The starting design is a 124-residue nanobody directed at a cupin 2 conserved barrel domain protein from Clostridium.

Target sequence: MQLVRISDHQVYSDDRFVKKDMINEEKALMFMLNLKPGQEIPPHTHGERGLIIYVVSGSGTLSVSNKTEKIAVGDAIYCSGNELFSMKNTSEGNLSCFASLTK

Starting nanobody: QVQLVESGGGLVQAGDSLRVSCAGSGFDFTYFTMGWFRQAPGKEREFVASITDRGIANYADSVRGRFTISRDNAESMMYLQMNSLKPEDTAVYYCAADFATIDSLRNKNRVDYWGQGTQVTVSS

In silico complex, binder last:
């Protein structure tokens, strides 16, 4: 069993968004995506792994294959590995998401 | 379509130097932490070196002081300069890419994309 405390991994940087690792297993990666206001994660794909995102705190926007959605605390999103994913903190507060890449 | 293509492997003598290269295409190289892993026959693929998108390098203890990782973001290239090579460095060397954060790329399970590998053989 591996236990992680999400609050220990809500790490932010002035330079750009932070992808903070938590658990790195063959079948599942678990990490945090942490964005200060205005920061963005550029478009990219994840190969054979599907992406699961849960908004822990804050709000912003998320894009998958040119479809854009507003996201806020409590939202959960799934994106297949071949879909082009991006995210932006369009709010005035910090955005923090739990993320997992699974196969 | 993401591609990583290694080159520069070969057969050398113990004590020699060798430089392997990795060409990236189909993605924005500047957002990725890049790394080198290696695999000897019958062994697990193991970490060699990584370099973050901001140029911070990390090395496995077995290669520290002998190997130097570098990157050229303008050309979408990563390099591994291997000095003072030993027979135990014999392996297939794989280019690895992970969508960059502040963490170093040490765990093979994190790797988003792999190259096909290039063989490095060090004879005694």
């Amino acid at each position: 069993m591996q236990l992680v405390r999400i609050s220990d991994h809500q790490v932010y940087s002035d330079d750009r968004f932070v992808k903070k690792d938590m658990i790195n297993e063959e079948k599942a990666l678990m990490f945090m995506l942490n964005l200060k206001p205005g920061q963005e994660i550029p478009p990219h794909t994840h190969g054979e792994r599907g992406l699961i995102i849960y908004v822990v705190s804050g709000s912003g926007t998320l894009s998958v294959s040119n479809k854009t959605e507003k996201i806020a605390v409590g939202d959960a999103i799934y994106c297949s590995g071949n879909e082009l994913f991006s995210m932006k903190n369009t709010s005035e507060g910090n955005l923090s998401c739990f993320a997992s890449l699974t196969k | 379509q993401v591609q990583l293509v290694e080159s520069g492997g070969g057969l050398v003598q113990a004590g020699d130097s060798l430089r392997v290269s990795c060409a990236g295409s189909g993605f924005d190289f500047t957002y990725f932490t890049m790394g080198w892993f290696r695999q000897a026959p019958g062994k697990e693929r193991e970490f060699v070196a990584s370099i973050t998108d901001r140029g911070i390098a990390n090395y496995a203890d077995s290669v520290r002081g002998r190997f130097t990782i570098s990157r050229d973001n303008a050309e979408s290239m990563m390099y591994l300069q291997m000095n003072s090579l030993k027979p135990e460095d014999t392996a297939v060397y794989y280019c690895a890419a992970d969508f960059a954060t502040i963490d170093s790329l040490r765990n093979k399970n994190r790797v988003d994309y792999w190259g096909q590998g290039t063989q490095v053989t060090v004879s005694s």

Residues are numbered sequentially along each chain, not by an antibody scheme. All structures and outcomes here are computed predictions, and none has been checked by experiment.

The nanobody engages mainly through CDR3. Its F99 lies against target F17, I41, P42 and H44, while D98 and T101 to D103 follow the target strand from V18 to D21. Binder N109 and R110 reach the region around target N24, and Y113 hydrogen-bonds to target T45. From CDR1 and CDR2, Y31 and D53 meet target R16.

## Variant 1

N107→S shortens a CDR3 residue that only grazes target N24. The variant is expected to bind about as well as the starting design, which is kept. Serine hydrogen-bonds to N24, but an exchange of small polar groups here seems to matter little.

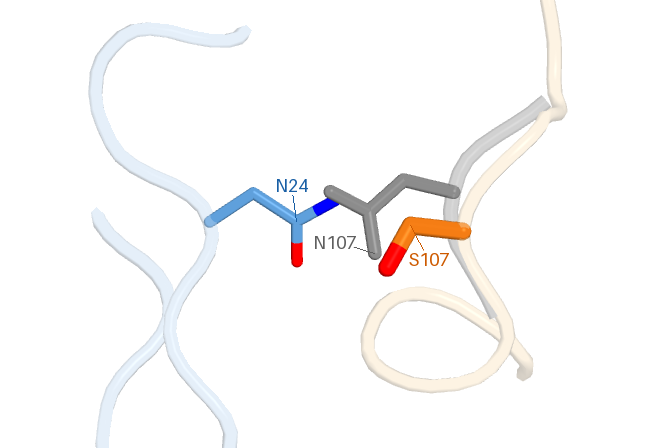
N107→S beside target N24, with the old side chain gray, the new one orange and target residues blue, as in all close-ups. Throughout, dashed lines are the polar contacts of just the one model drawn; the text goes by what most predictions agree on, which may be fewer bonds.

## Variant 2

D103→G/N109→D/R110→H alters CDR3. Binder D103 and R110 form salt bridges with target K20 and D21, respectively, and N109 rests against target E25 and E26. Incorporating these changes is predicted to reduce affinity. No reliable pose emerges, but lost salt bridges and a new acid near the glutamates could both contribute.

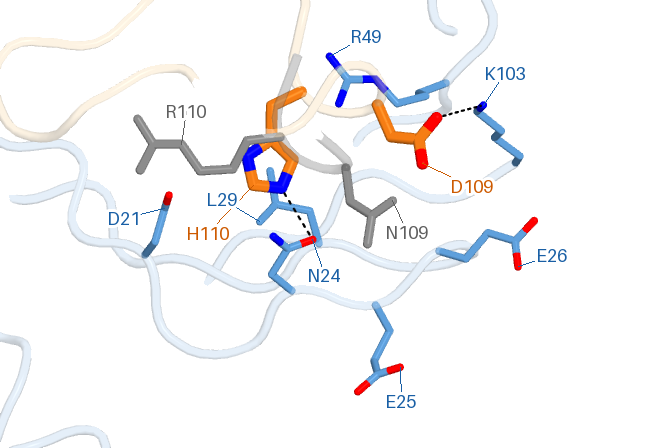
N109→D and R110→H with target D21, N24, E25, E26 and R49.

## Variant 3

R110→S removes the arginine that pairs with target D21 and touches N24. Predicted binding stays put, and the starting design is retained. Serine only brushes target L29 and R49, but binder R54 and A100 gain contact with target D15 and F17, perhaps offsetting the lost salt bridge.

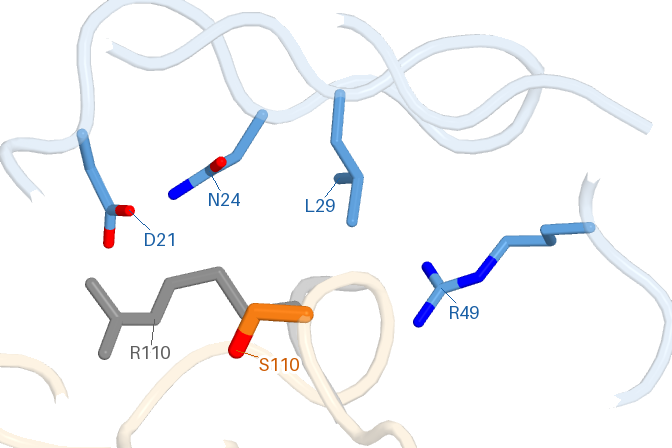
R110→S with target D21, N24, L29 and R49.

## Variant 4

Y31→M replaces the CDR1 ring lying against target R16 and P42. The change is computed to destabilize binding. Methionine keeps P42 but loses R16, and binder N109 parts from target E25. A flat ring probably covers this arginine and proline better than a flexible chain does.

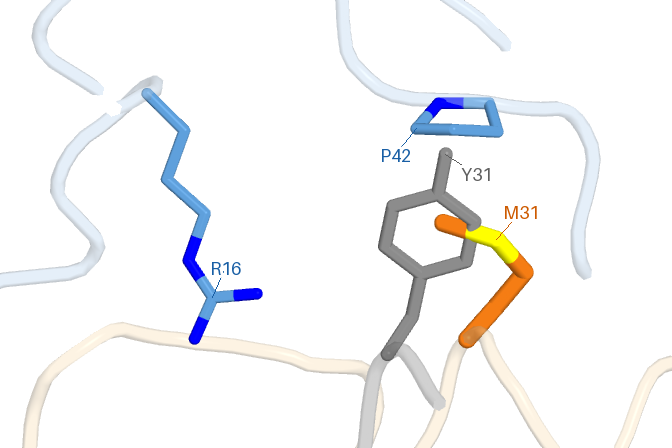
Y31→M with target R16 and P42.

## Variant 5

N109→T changes the residue that lies against target E25 and E26 and hydrogen-bonds through its backbone to R49. The variant is expected to fall short of the starting design in binding. Its pose is uncertain, so contacts cannot explain the loss, though branching next to the backbone may disfavor the loop's shape.

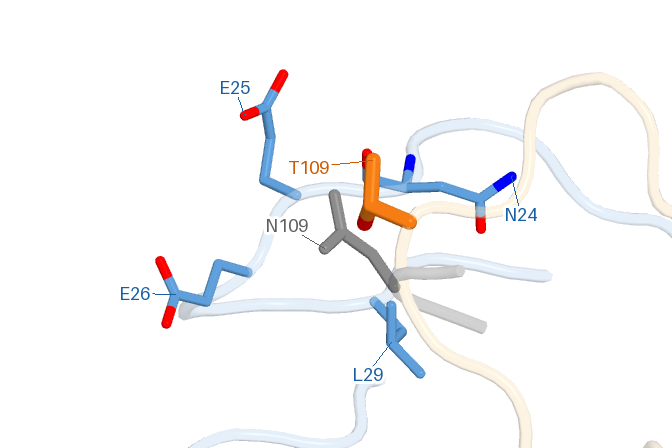
N109→T with target N24, E25, E26 and L29.

## Variant 6

T101→E/N107→Y/N109→K involves the threonine bonded to the backbone of target K19, along with the residues beside target N24 and E25. Together these changes are predicted to reduce affinity sharply, and the nanobody cannot be placed reliably. Larger side chains may crowd the interface, with glutamate also approaching target D21.

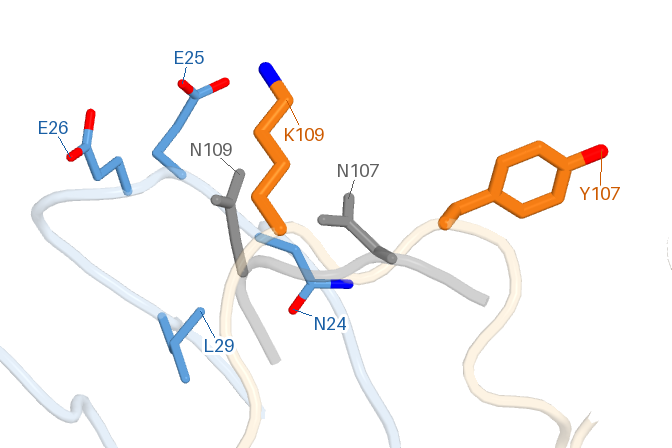
N109→K and N107→Y near target N24, E25, E26 and L29, with the variant laid onto the earlier design's pose.

## Variant 7

R110→P puts proline in place of the salt-bridge partner of target D21. Modelled binding goes down. Proline contacts target N24, E25, E26 and L29, but binder T101 and D103 lose their backbone partners on the target strand, and binder K108 nears the like-charged target K19. Since serine is tolerated here in this background, proline's rigid backbone is a likelier cause than the missing charge.

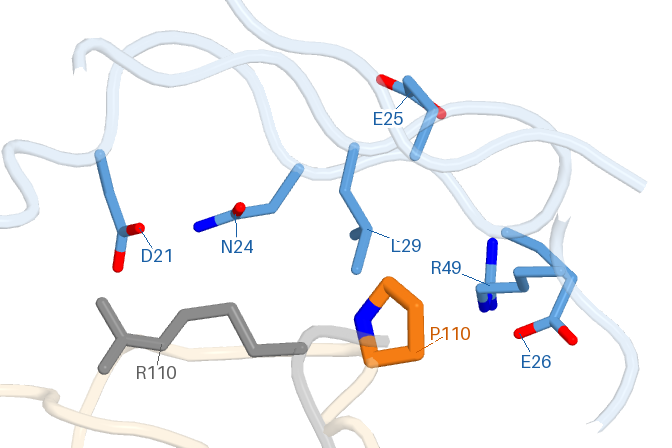
R110→P with target D21, N24, E25, E26, L29 and R49.

## Variant 8

D53→N/F99→Y/Y113→I alters the salt bridge to target R16, the ring set among target F17, I41, P42 and H44, and the hydrogen bonds to target T45. The combination is computed to be strongly destabilizing for binding, with no dependable pose. Lost polar bonds or a hydroxyl forced into a largely nonpolar site could be responsible.

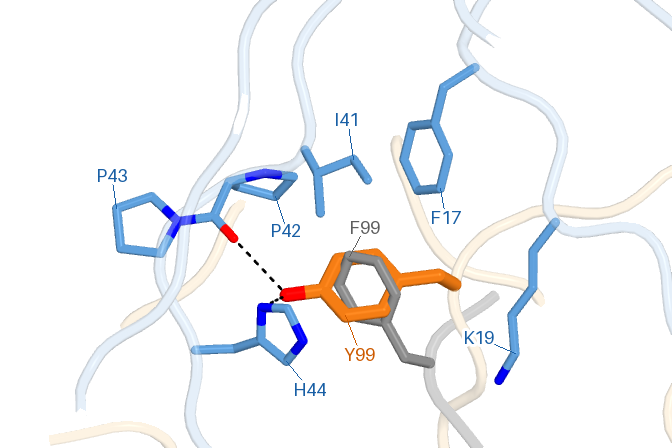
F99→Y with target F17, K19, I41, P42 and H44.

## Variant 9

T101→S removes a methyl group from the residue that touches target K19 and bonds to its backbone. The variant is expected to surpass the starting design in binding and becomes the best design so far. Serine keeps both interactions and adds a hydrogen bond to target D21, while binder D103 settles against target K20. The smaller side chain probably frees the hydroxyl to reach both partners.

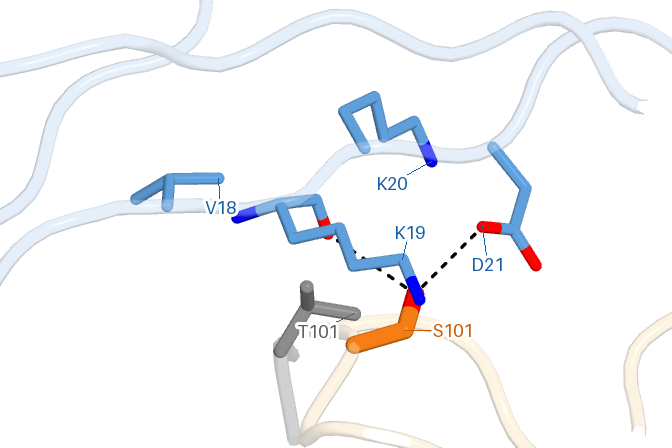
T101→S with target V18, K19, K20 and D21.

## Variant 10

I102→E/N107→S/R110→P is made with S101 in place. Binder I102 lies against target V18 and K20 and pairs backbones with K19, N107 now bonds to the backbone of target N24, and R110 pairs with target D21. These changes are predicted to lower affinity relative to the best design so far.

Glutamate barely reaches the strand, and S101 loses its bonds there. S107 bonds to N24, while proline moves toward target E26, R49 and K103. As with proline alone, CDR3 seems to trade its hold on the strand for less useful contacts, though losing isoleucine may also matter.

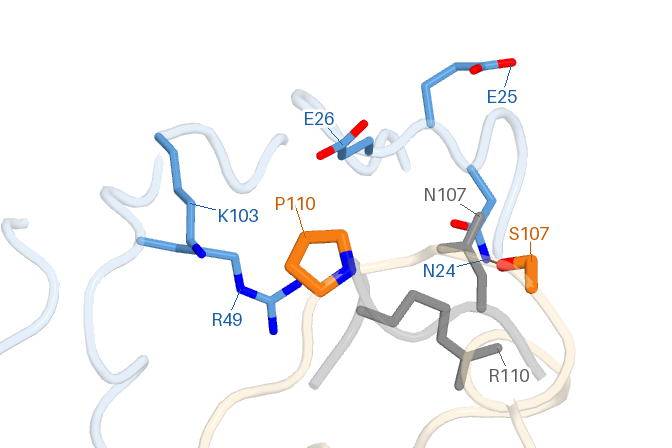
R110→P and N107→S with target N24, E25, E26, R49 and K103, the old binder laid onto the new pose.

## Variant 11

R54→I replaces a CDR2 arginine that, in the best design so far, forms a salt bridge with target D15 and lies against R16 despite their like charges. Predicted binding drops steeply. Isoleucine finds no lasting contact, and binder S101 and I102 lose their hydrogen bonds to the strand. The salt bridge may therefore help position the whole nanobody.

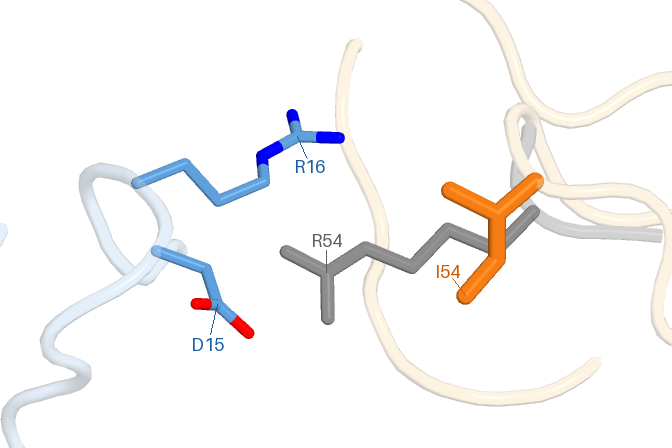
R54→I with target D15 and R16.

## Variant 12

R54→T/D103→I/N107→H changes the binder's partners for target D15, K20 and N24. The computed effect on binding is strongly destabilizing, and no trustworthy pose results. Removal of the salt bridges at both 54 and 103 is a plausible cause, in line with variant 11.

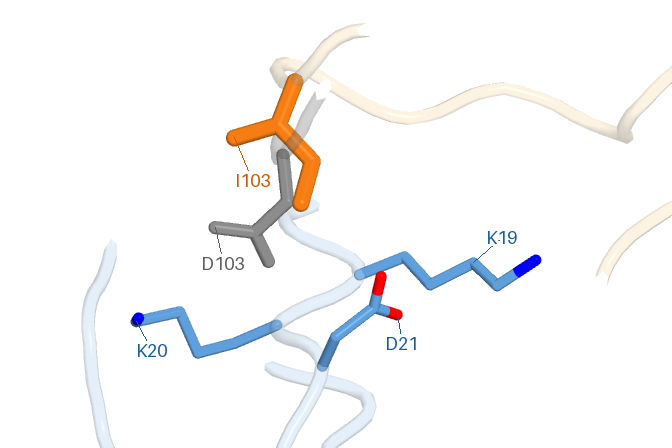
D103→I with target K19, K20 and D21.

## Variant 13

R110→S again removes the arginine contacting target D21 and N24, now alongside S101. The variant is expected to bind less well than the best design so far. S110 only skims target N24, L29 and R49, and although binder A100 gains target F17, S101 and I102 lose their bonds to K19. A change that is neutral alongside T101 thus appears to depend on its neighbors.

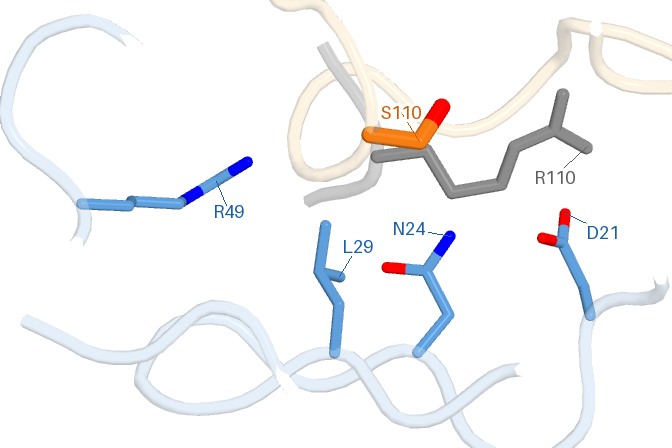
R110→S with target D21, N24, L29 and R49.

## Variant 14

D98→K/S101→T/N109→Y reverses the charge paired with target K19, restores threonine in place of the serine bonded to target D21, and replaces the asparagine beside target N24 to E26. Incorporating these changes is predicted to reduce affinity.

K98 forms a salt bridge with D21, Y109 retains E25, E26 and R49, and binder R110 gains bonds to target I23 and N24. However, hydrogen bonds are lost from binder 101 to D21, from I102 to K19, and from 107 and 109 to N24. Undoing variant 9 probably explains part of the decline.

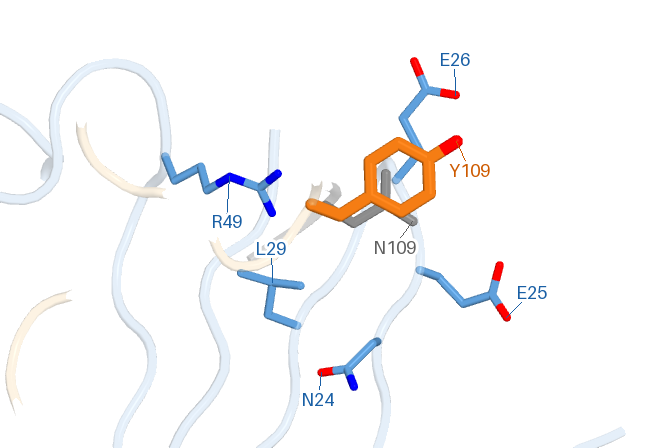
N109→Y with target N24, E25, E26, L29 and R49.

## Variant 15

D53→V/S101→Y/D103→N replaces the acids paired with target R16 and K20 and the serine bonded to target K19 and D21. Modelled binding falls markedly, and the pose is unresolved. Both salt bridges are forfeited, and tyrosine may be too bulky to sit against the strand.

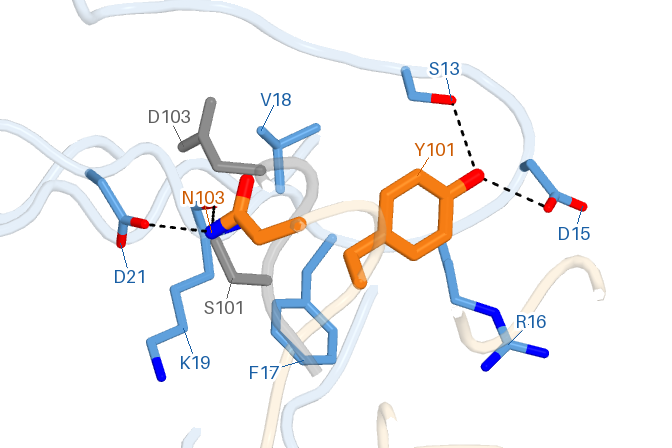
S101→Y and D103→N with target D15, R16, F17, V18, K19 and D21.

## Variant 16

D103→R/N109→Q/D112→R changes the partner of target K20, the asparagine beside target N24 to E26, and an aspartate that just reaches target L101. The set is computed to destabilize binding severely, leaving no credible pose. Repulsion between the new R103 and target K20 is one possible reason.

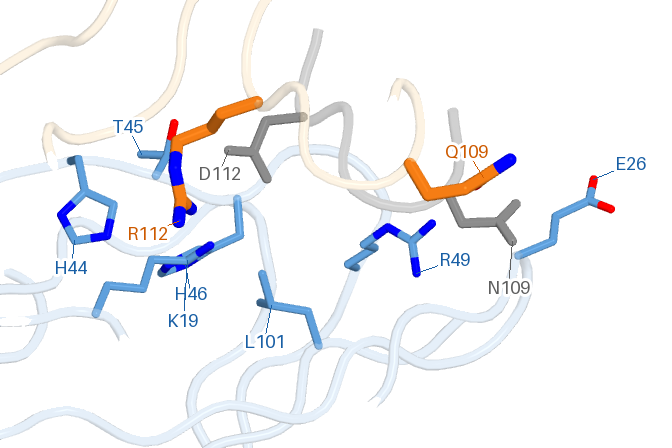
N109→Q and D112→R with target K19, E26, H44, T45, H46, R49 and L101.

## Variant 17

T33→D/D98→K/R110→S combines a CDR1 position without steady target contact with the residues paired to target K19 and D21. The variant is expected to bind far better than the best design so far, and replaces it.

K98 forms a salt bridge with D21, S110 makes only glancing contact, and binder N109 gains contact with target N24. Lysine may take over the arginine's role at D21, which would explain why S110 is acceptable here but not in variant 13. D33 has no steady target contact, so the contacts do not reveal its role, and no single change can be credited.

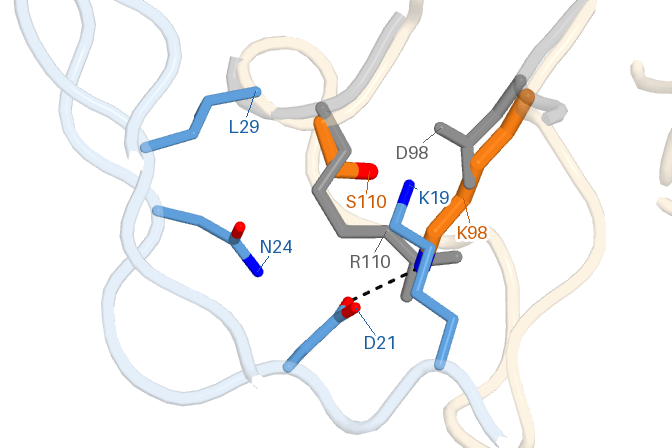
R110→S and D98→K with target K19, D21, N24 and L29.

## The final design

Variant 17 is the best design overall. It carries T33→D/D98→K/T101→S/R110→S and is predicted to bind far better than the start, with a confidently modelled interface.

Final nanobody: QVQLVESGGGLVQAGDSLRVSCAGSGFDFTYFDMGWFRQAPGKEREFVASITDRGIANYADSVRGRFTISRDNAESMMYLQMNSLKPEDTAVYYCAAKFASIDSLRNKNSVDYWGQGTQVTVSS

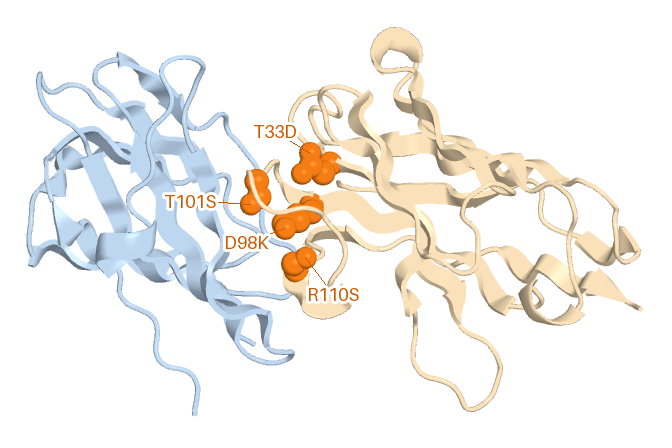
The final complex, with the target pale blue, the binder pale orange and side chains that differ from the start as orange spheres.

## What the target wants

The predictions favor a CDR3 held closely along target V18 to D21. That means a small hydroxyl side chain at binder 101, with serine preferred to threonine, flanked by the retained I102 and an acid at 103 for target K20. They also favor a positive partner for target D21, best supplied by K98 in combination with D33 and S110.

Beyond the strand, the predictions favor arginine at binder 54 for target D15, tyrosine at 31 over target P42, and asparagine at 109 beside target N24 to E26. Binder F99 occupies the largely nonpolar site around target F17, D53 pairs with target R16, and Y113 bonds to target T45. These, like I102 and D103, are changed only in combinations, so their individual importance is less certain.

The predictions argue against proline at binder 110, large side chains at 101, and removal of the charges at 54 or 103. New contacts elsewhere do not appear to compensate when CDR3 loses its hydrogen bonds to the target strand.